Mutations in a nanobody against a Bifidobacterium antitoxin

The target was an antitoxin from Bifidobacterium, possibly a single domain of the full protein.

Target sequence: MSGTIHADRRYRDETNLLRLVEHLEHAFADASQVDSADALESDRRLFNSVAMEMLQAQESARRLSDEFLSSAPALPWKELRGLRNIIVHQYDEIESHALYESATANVKSLLEQLRPYVATIEDE

Starting nanobody sequence: QVQLQESGGGLVQAGGSLRLSCAASGIIGRPAYAAWYRQTPGKQRERIAIIFKYGSTYYVDSVKGRFTISRDDAKNTMYLQMNSLIPEDTAVYYCNLLGDVGSEQQKFWGRGTQVTVSS

The predicted pose of the binder on its target:
Amino acid sequence: MSGTIHADRRYRDETNLLRLVEHLEHAFADASQVDSADALESDRRLFNSVAMEMLQAQESARRLSDEFLSSAPALPWKELRGLRNIIVHQYDEIESHALYESATANVKSLLEQLRPYVATIEDE
Amino acid sequence: QVQLQESGGGLVQAGGSLRLSCAASGIIGRPAYAAWYRQTPGKQRERIAIIFKYGSTYYVDSVKGRFTISRDDAKNTMYLQMNSLIPEDTAVYYCNLLGDVGSEQQKFWGRGTQVTVSS
């Protein structure tokens, strides 16, 4: 039944978009507890939290359907999805300035761009 | 067992206001997000407002500027302040939250409360 497959995809997109937003907000909240990349690097617990939340955000974005991604072509989906590959393969080489900038300025910009989609994505 | 109970619905004239409450029991910790949905007969439920754990809010255009979602995690209660009501706002309003049960996240729904806006 091909109709069932399409309905399942829509459920996943709403859930994954909301999870994407939740993880981005968490990363931003934790990164914003300090005022510099050096301060983030010096707080191992915050650094690890921000890195993990950014990984979870990337994973949520990766699970969005091609249909949804086609409806939002202006968003930097390639860059967000690519972060996971860098973190997974080079975890002990994460540069603290790049992580801090990603979790603060880039997340803030991405959340602003996601706002209309969060407001309108249909449940079920 | 997690339970959600909406209250504050009723009959109101156009231009009026209502405040809906959603009291949650059986929850430990702060939900990742909470939302209000509404449904008219024969239509799909519509998510109209959502609030995330760290305070970001999102609204559909039809209620933006008129409705305000808020949460009080100390009371395990979520609110929807509804101002400038119009007959098109007539619906059953449901609260919803995403909470953890063991290692899995689950959505929880209230029973709904009727809001009727007369012209």

The site was a largely helical surface where the target's Leu18, Val21 and Val118 lay among charged residues, including Glu14, Glu22, Glu25 and Arg115. Residues are numbered sequentially along each chain, with no antibody numbering scheme, and all mutations were in the binder. Every structure and binding outcome here was computed, and none was measured.

Trial 1. Y58N replaced a CDR2 tyrosine that packed against the target's Val21, Arg115 and Val118. With this mutation, the target was predicted to be held far more weakly. No reliable pose emerged, but a short polar amide probably could not cover the valines as the ring had.

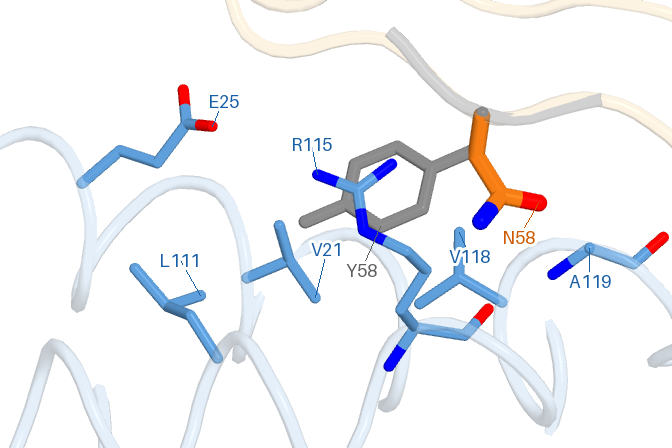
Y58N overlaid on the earlier pose near the target's Val21, Arg115 and Val118, with the old side chain gray, the new one orange and target residues blue. In every panel, a dashed line is a polar contact in that particular model; the description keeps to bonds found in a majority of the models.

Trial 2. Y54N changed a CDR2 tyrosine that hydrogen-bonded to the target's His26 and lay against both His26 and Ala29. It seemed to hurt predicted binding. The variant could not be placed with confidence; losing the ring's broad contact with the histidine was a plausible cause.

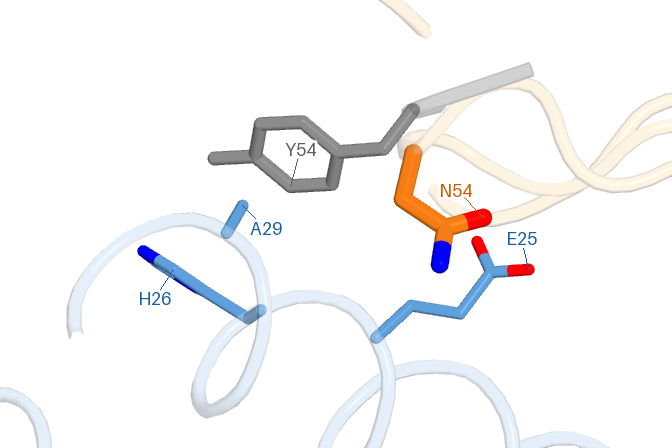
Y54N overlaid on the earlier pose beside the target's Glu25, His26 and Ala29.

Trial 3. Y58V put valine in place of the ring resting on the target's Val21, Arg115 and Val118. In modelled binding, the variant was badly impaired. Its pose was uncertain, and the result suggested that hydrophobicity alone could not stand in for tyrosine's reach and flat face.

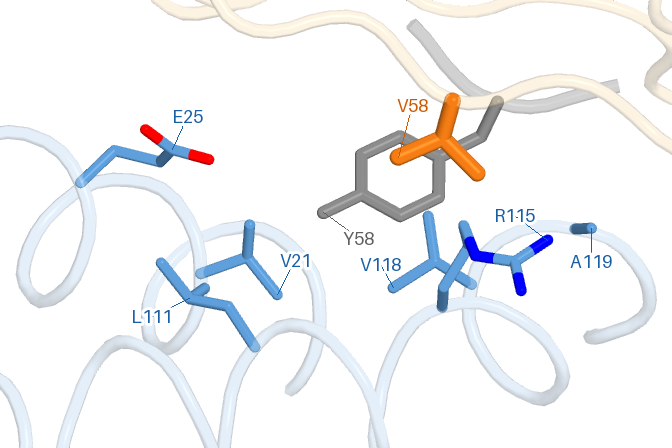
Y58V with the target's Val21, Glu25, Arg115 and Val118.

Trial 4. Q105W replaced a CDR3 glutamine that only grazed the target's Arg19. Compared with the running best, the variant showed a large loss of predicted affinity. No dependable pose was found. The old contact was too slight to explain this, though the bulky indole may have crowded the interface or disturbed the loop.

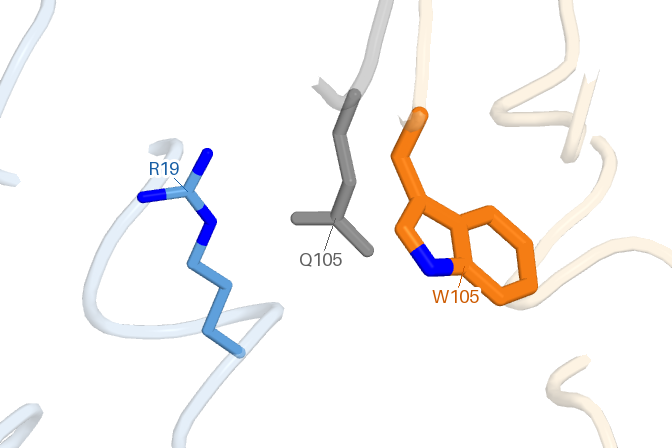
Q105W overlaid on the earlier pose near the target's Arg19.

Trial 5. Y58M and Y59R changed adjacent CDR2 tyrosines, the first packed on the target's Val21, Arg115 and Val118, the second just brushing Ala119. Owing to the pair, the modelled complex weakened sharply. Its arrangement was unresolved. Flexible methionine may have been a poor substitute for the ring, but the two effects could not be separated.

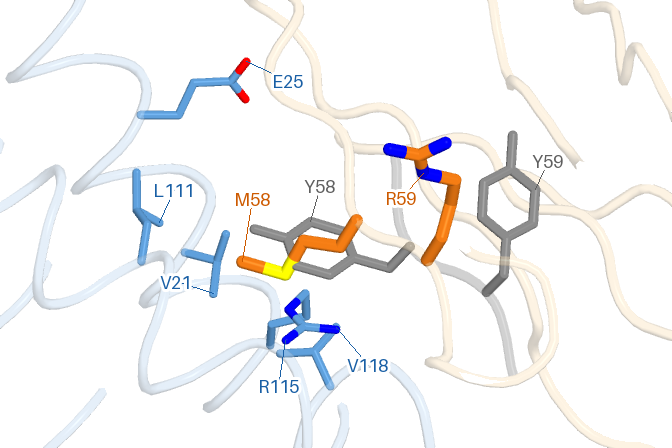
Y58M and Y59R with the target's Val21, Arg115 and Val118.

Trial 6. Y58A cut the side chain covering the target's Val21, Arg115 and Val118 down to a methyl group. The target was expected to be held more weakly, and no trustworthy pose resulted. Lost ring packing was again the likely reason, although it did not explain why alanine cost less than asparagine or valine.

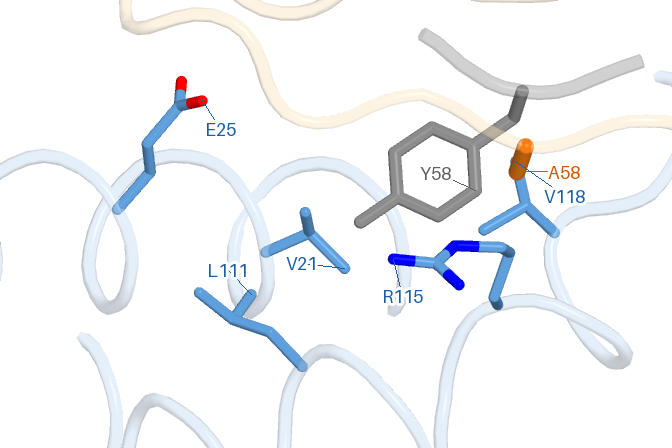
Y58A with the target's Val21, Arg115 and Val118.

Trial 7. F52L and D100E came together. In CDR2, Phe52 had packed against the target's Leu18, Val21, Glu22, Glu25 and Val118; in CDR3, Asp100 had no consistent contact. The pair seemed to help predicted binding, and both were carried into the new running best. Leu52 touched Leu18 and Glu22, while Glu100 made no lasting contact either. The pose shifted: the binder's Tyr33 gained packing and a hydrogen bond with Glu14, and its Tyr37 bonded to Glu122. Its Tyr54 lost the His26 hydrogen bond and Ala29 contact, and its Ser56 let go of Glu25. The smaller leucine may have let the binder settle differently, but neither mutation was tested alone.

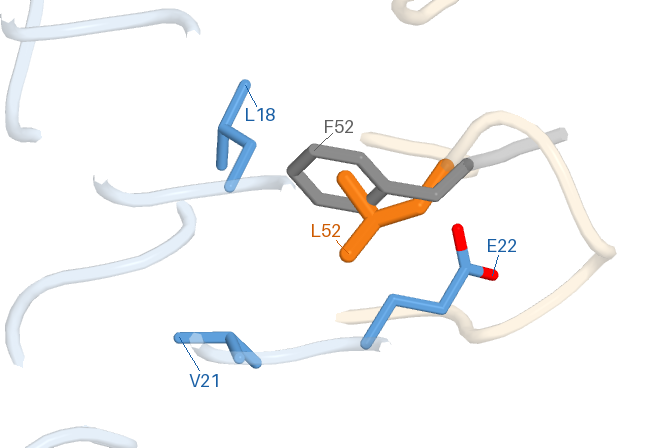
F52L beside the target's Leu18, Val21 and Glu22, with the old binder overlaid on the new pose.

Trial 8. L98M replaced a CDR3 leucine lying against the target's Tyr11. In modelled binding, the variant was essentially unchanged, and Leu98 stayed. Methionine kept that contact, and the binder's Glu104 picked up one with the target's Asp8. Either nonpolar side chain apparently served against the tyrosine.

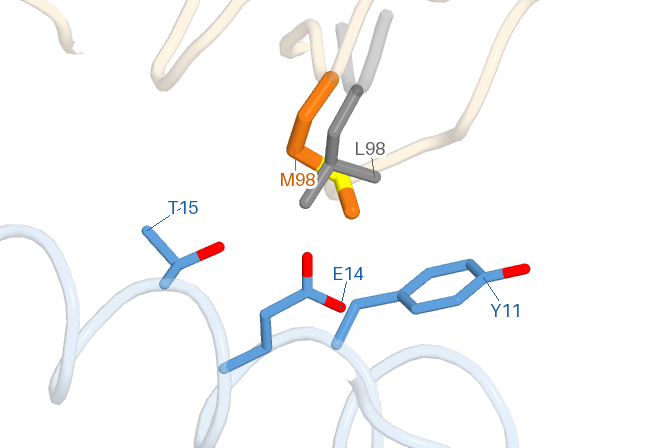
L98M with the target's Tyr11, Glu14 and Thr15.

Trial 9. L52I swapped the leucine on the target's Leu18 and Glu22 for its isomer. Compared with the running best, the variant lost predicted affinity. Isoleucine touched the same residues, but the backbone hydrogen bond from the binder's Lys53 to Glu22 disappeared. Branching closer to the main chain may have nudged the loop out of position.

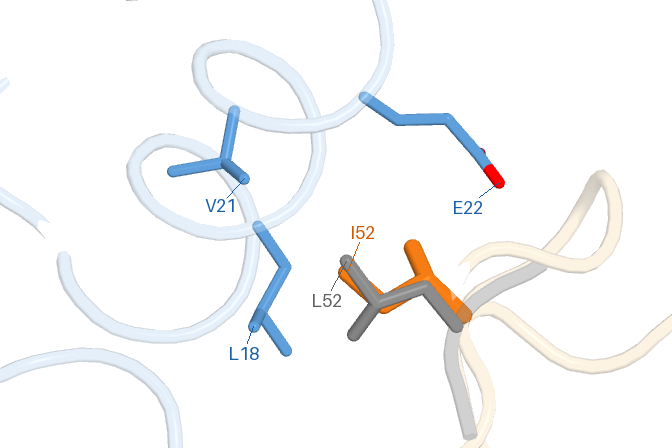
L52I with the target's Leu18, Val21 and Glu22.

Trial 10. Y54F removed the hydroxyl from a tyrosine that now packed on the target's Glu22 and His26 and made a backbone hydrogen bond to Glu22. The modelled complex remained about as strong as before, and Tyr54 was retained. Phenylalanine preserved all these contacts. Taken with Y54N in the earlier pose, this suggested that the ring mattered more than the hydroxyl.

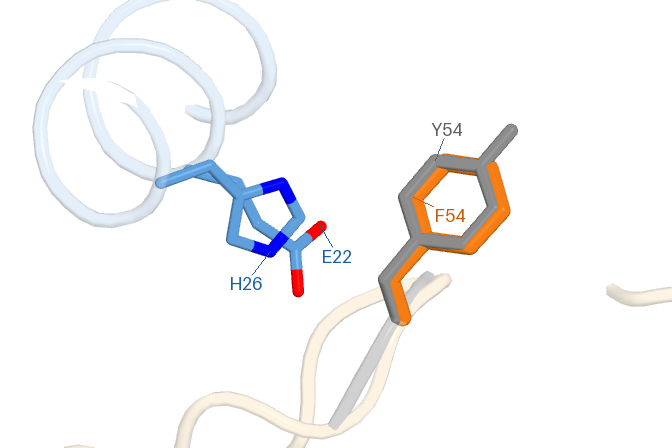
Y54F with the target's Glu22 and His26.

Trial 11. G55L added a side chain to a CDR2 glycine whose backbone hydrogen-bonded to the target's Glu22. The target was predicted to be held much more weakly. The variant found no convincing pose. Glycine permits backbone angles that are unfavorable for leucine, so the loop may have been distorted, or simply crowded.

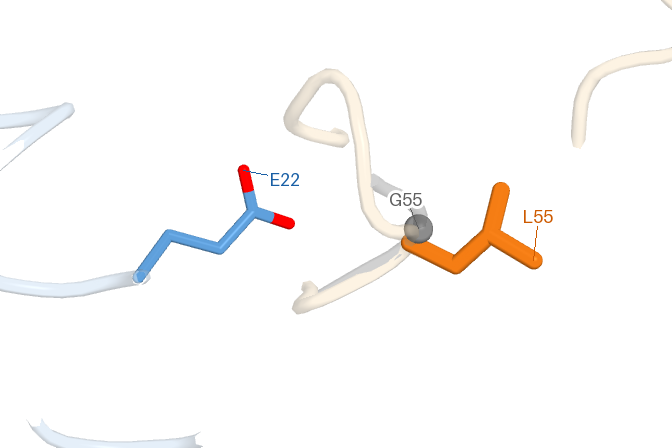
G55L overlaid on the earlier pose near the target's Glu22.

Trial 12. Y33F took the hydroxyl off a CDR1 tyrosine that hydrogen-bonded to the target's Glu14 and packed on Glu14 and Leu18. It appeared to help predicted binding and joined the running best. Phe33 kept only the Leu18 contact, while the binder's Leu98 now reached Glu14. Its Gly55 and Ser56 lost their hydrogen bonds to Glu22, and Ser56 regained Glu25. A wholly nonpolar ring may have suited Leu18 better, since burying a hydroxyl can cost more than its hydrogen bond repays.

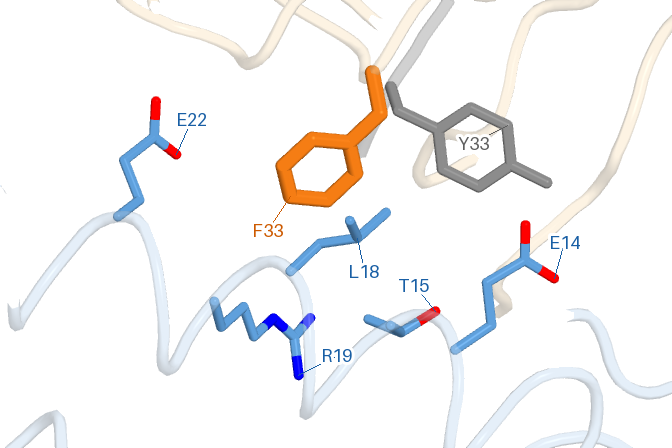
Y33F with the target's Glu14, Leu18 and Glu22.

Trial 13. Y59K replaced the CDR2 tyrosine that only skimmed the target's Ala119. In modelled binding, the variant was severely impaired. Its pose was unreliable, and so faint a contact did not account for the loss. Tyr59 may have supported the binder's own structure, or a positive charge may have been unwelcome there; either would also fit the variant containing Y59R.

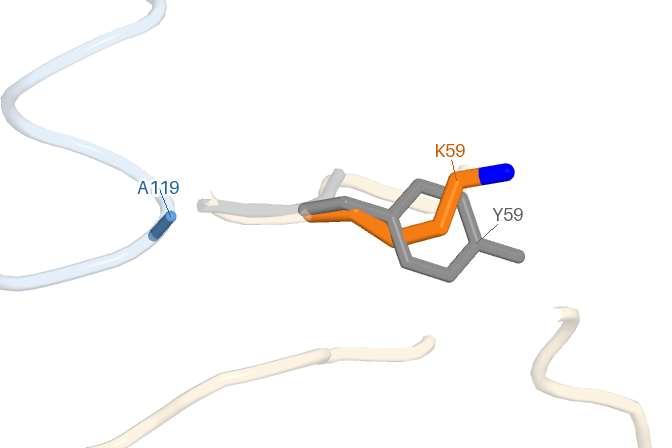
Y59K overlaid on the earlier pose near the target's Ala119.

Trial 14. Y58S and L98R were combined. Tyr58 had packed on the target's Val21, Glu25, Arg115 and Val118 and hydrogen-bonded to Glu25, while Leu98 had rested on Tyr11 and Glu14. Compared with the running best, predicted affinity fell steeply. No clear pose was obtained. Losing the ring could have sufficed, given the earlier substitutions there, so the effect of Arg98 remained unknown.

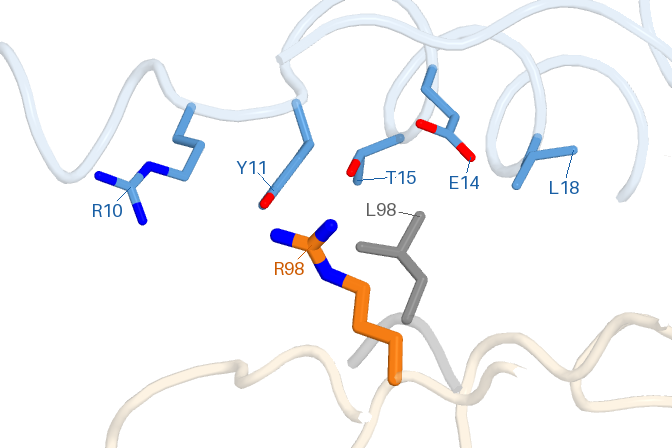
L98R overlaid on the earlier pose near the target's Arg10, Tyr11 and Glu14.

Trial 15. F33V and L52R altered residues that both touched the target's Leu18, with Leu52 also contacting Val21 and Glu22. Owing to these mutations, the modelled complex weakened greatly. It had no settled pose. Shrinking one side chain and charging the other probably spoiled the nonpolar cover over Leu18, though neither could be blamed individually.

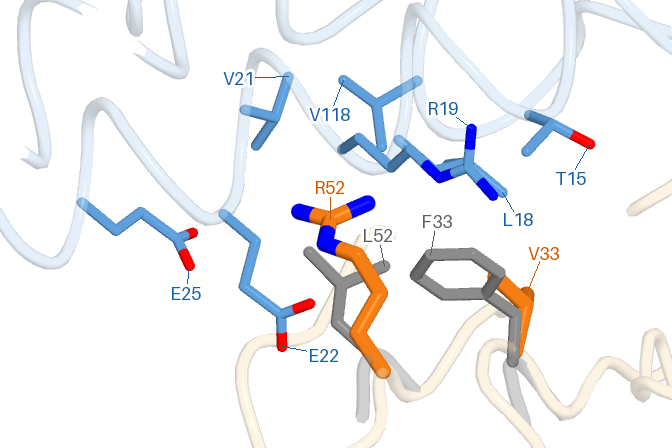
F33V and L52R overlaid on the earlier pose near the target's Leu18, Val21 and Glu22.

Trial 16. K53R changed a CDR2 lysine that met the target through a backbone hydrogen bond to Glu22. The target was predicted to be held more tightly, and the mutation was kept. Arg53 retained that bond and added packing and a salt bridge with Glu22. The binder's Phe33 also reached Glu22, while its Tyr54 lost a backbone bond to it. The guanidinium group's pairing with the carboxylate probably outweighed its closeness to the target's positively charged Arg19.

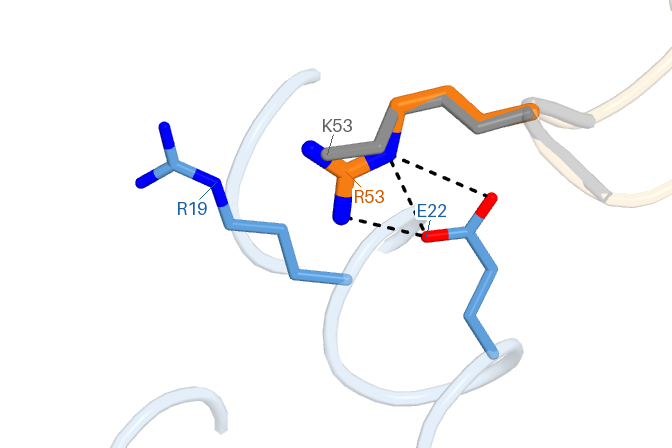
K53R with the target's Arg19 and Glu22.

The best design overall carried Y33F, F52L, K53R and D100E. It was predicted to bind far better than the start, with a confidently modelled interface.

Final sequence: QVQLQESGGGLVQAGGSLRLSCAASGIIGRPAFAAWYRQTPGKQRERIAIILRYGSTYYVDSVKGRFTISRDDAKNTMYLQMNSLIPEDTAVYYCNLLGEVGSEQQKFWGRGTQVTVSS

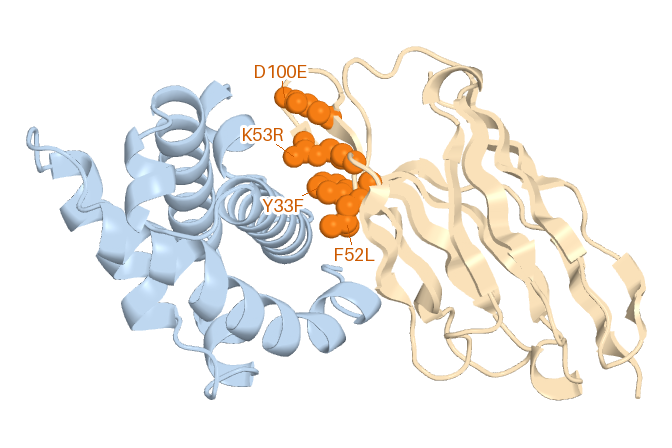
The whole final complex, with the target pale blue, the binder pale orange and side chains that differ from the start as orange spheres.

The predictions favored a nonpolar core with polar partners around it. On the binder, that meant tyrosine at 58 over the target's Val21, Arg115 and Val118; phenylalanine at 33 and leucine at 52, alongside Ile50, over Leu18; an aromatic ring at 54 against His26; and leucine or methionine at 98 against Tyr11. Arginine was preferred to lysine at 53, facing Glu22. The binder's Arg47 and Lys107 also formed salt bridges with Glu14, and its Tyr37 and Lys107 engaged Glu122, although these positions were never varied.

The predictions argued against giving up the ring at binder position 58 or 54, and against isoleucine at 52 or leucine in place of Gly55. They also disfavored lysine at 59 and tryptophan at 105, where light contact with the target had not meant freedom to mutate.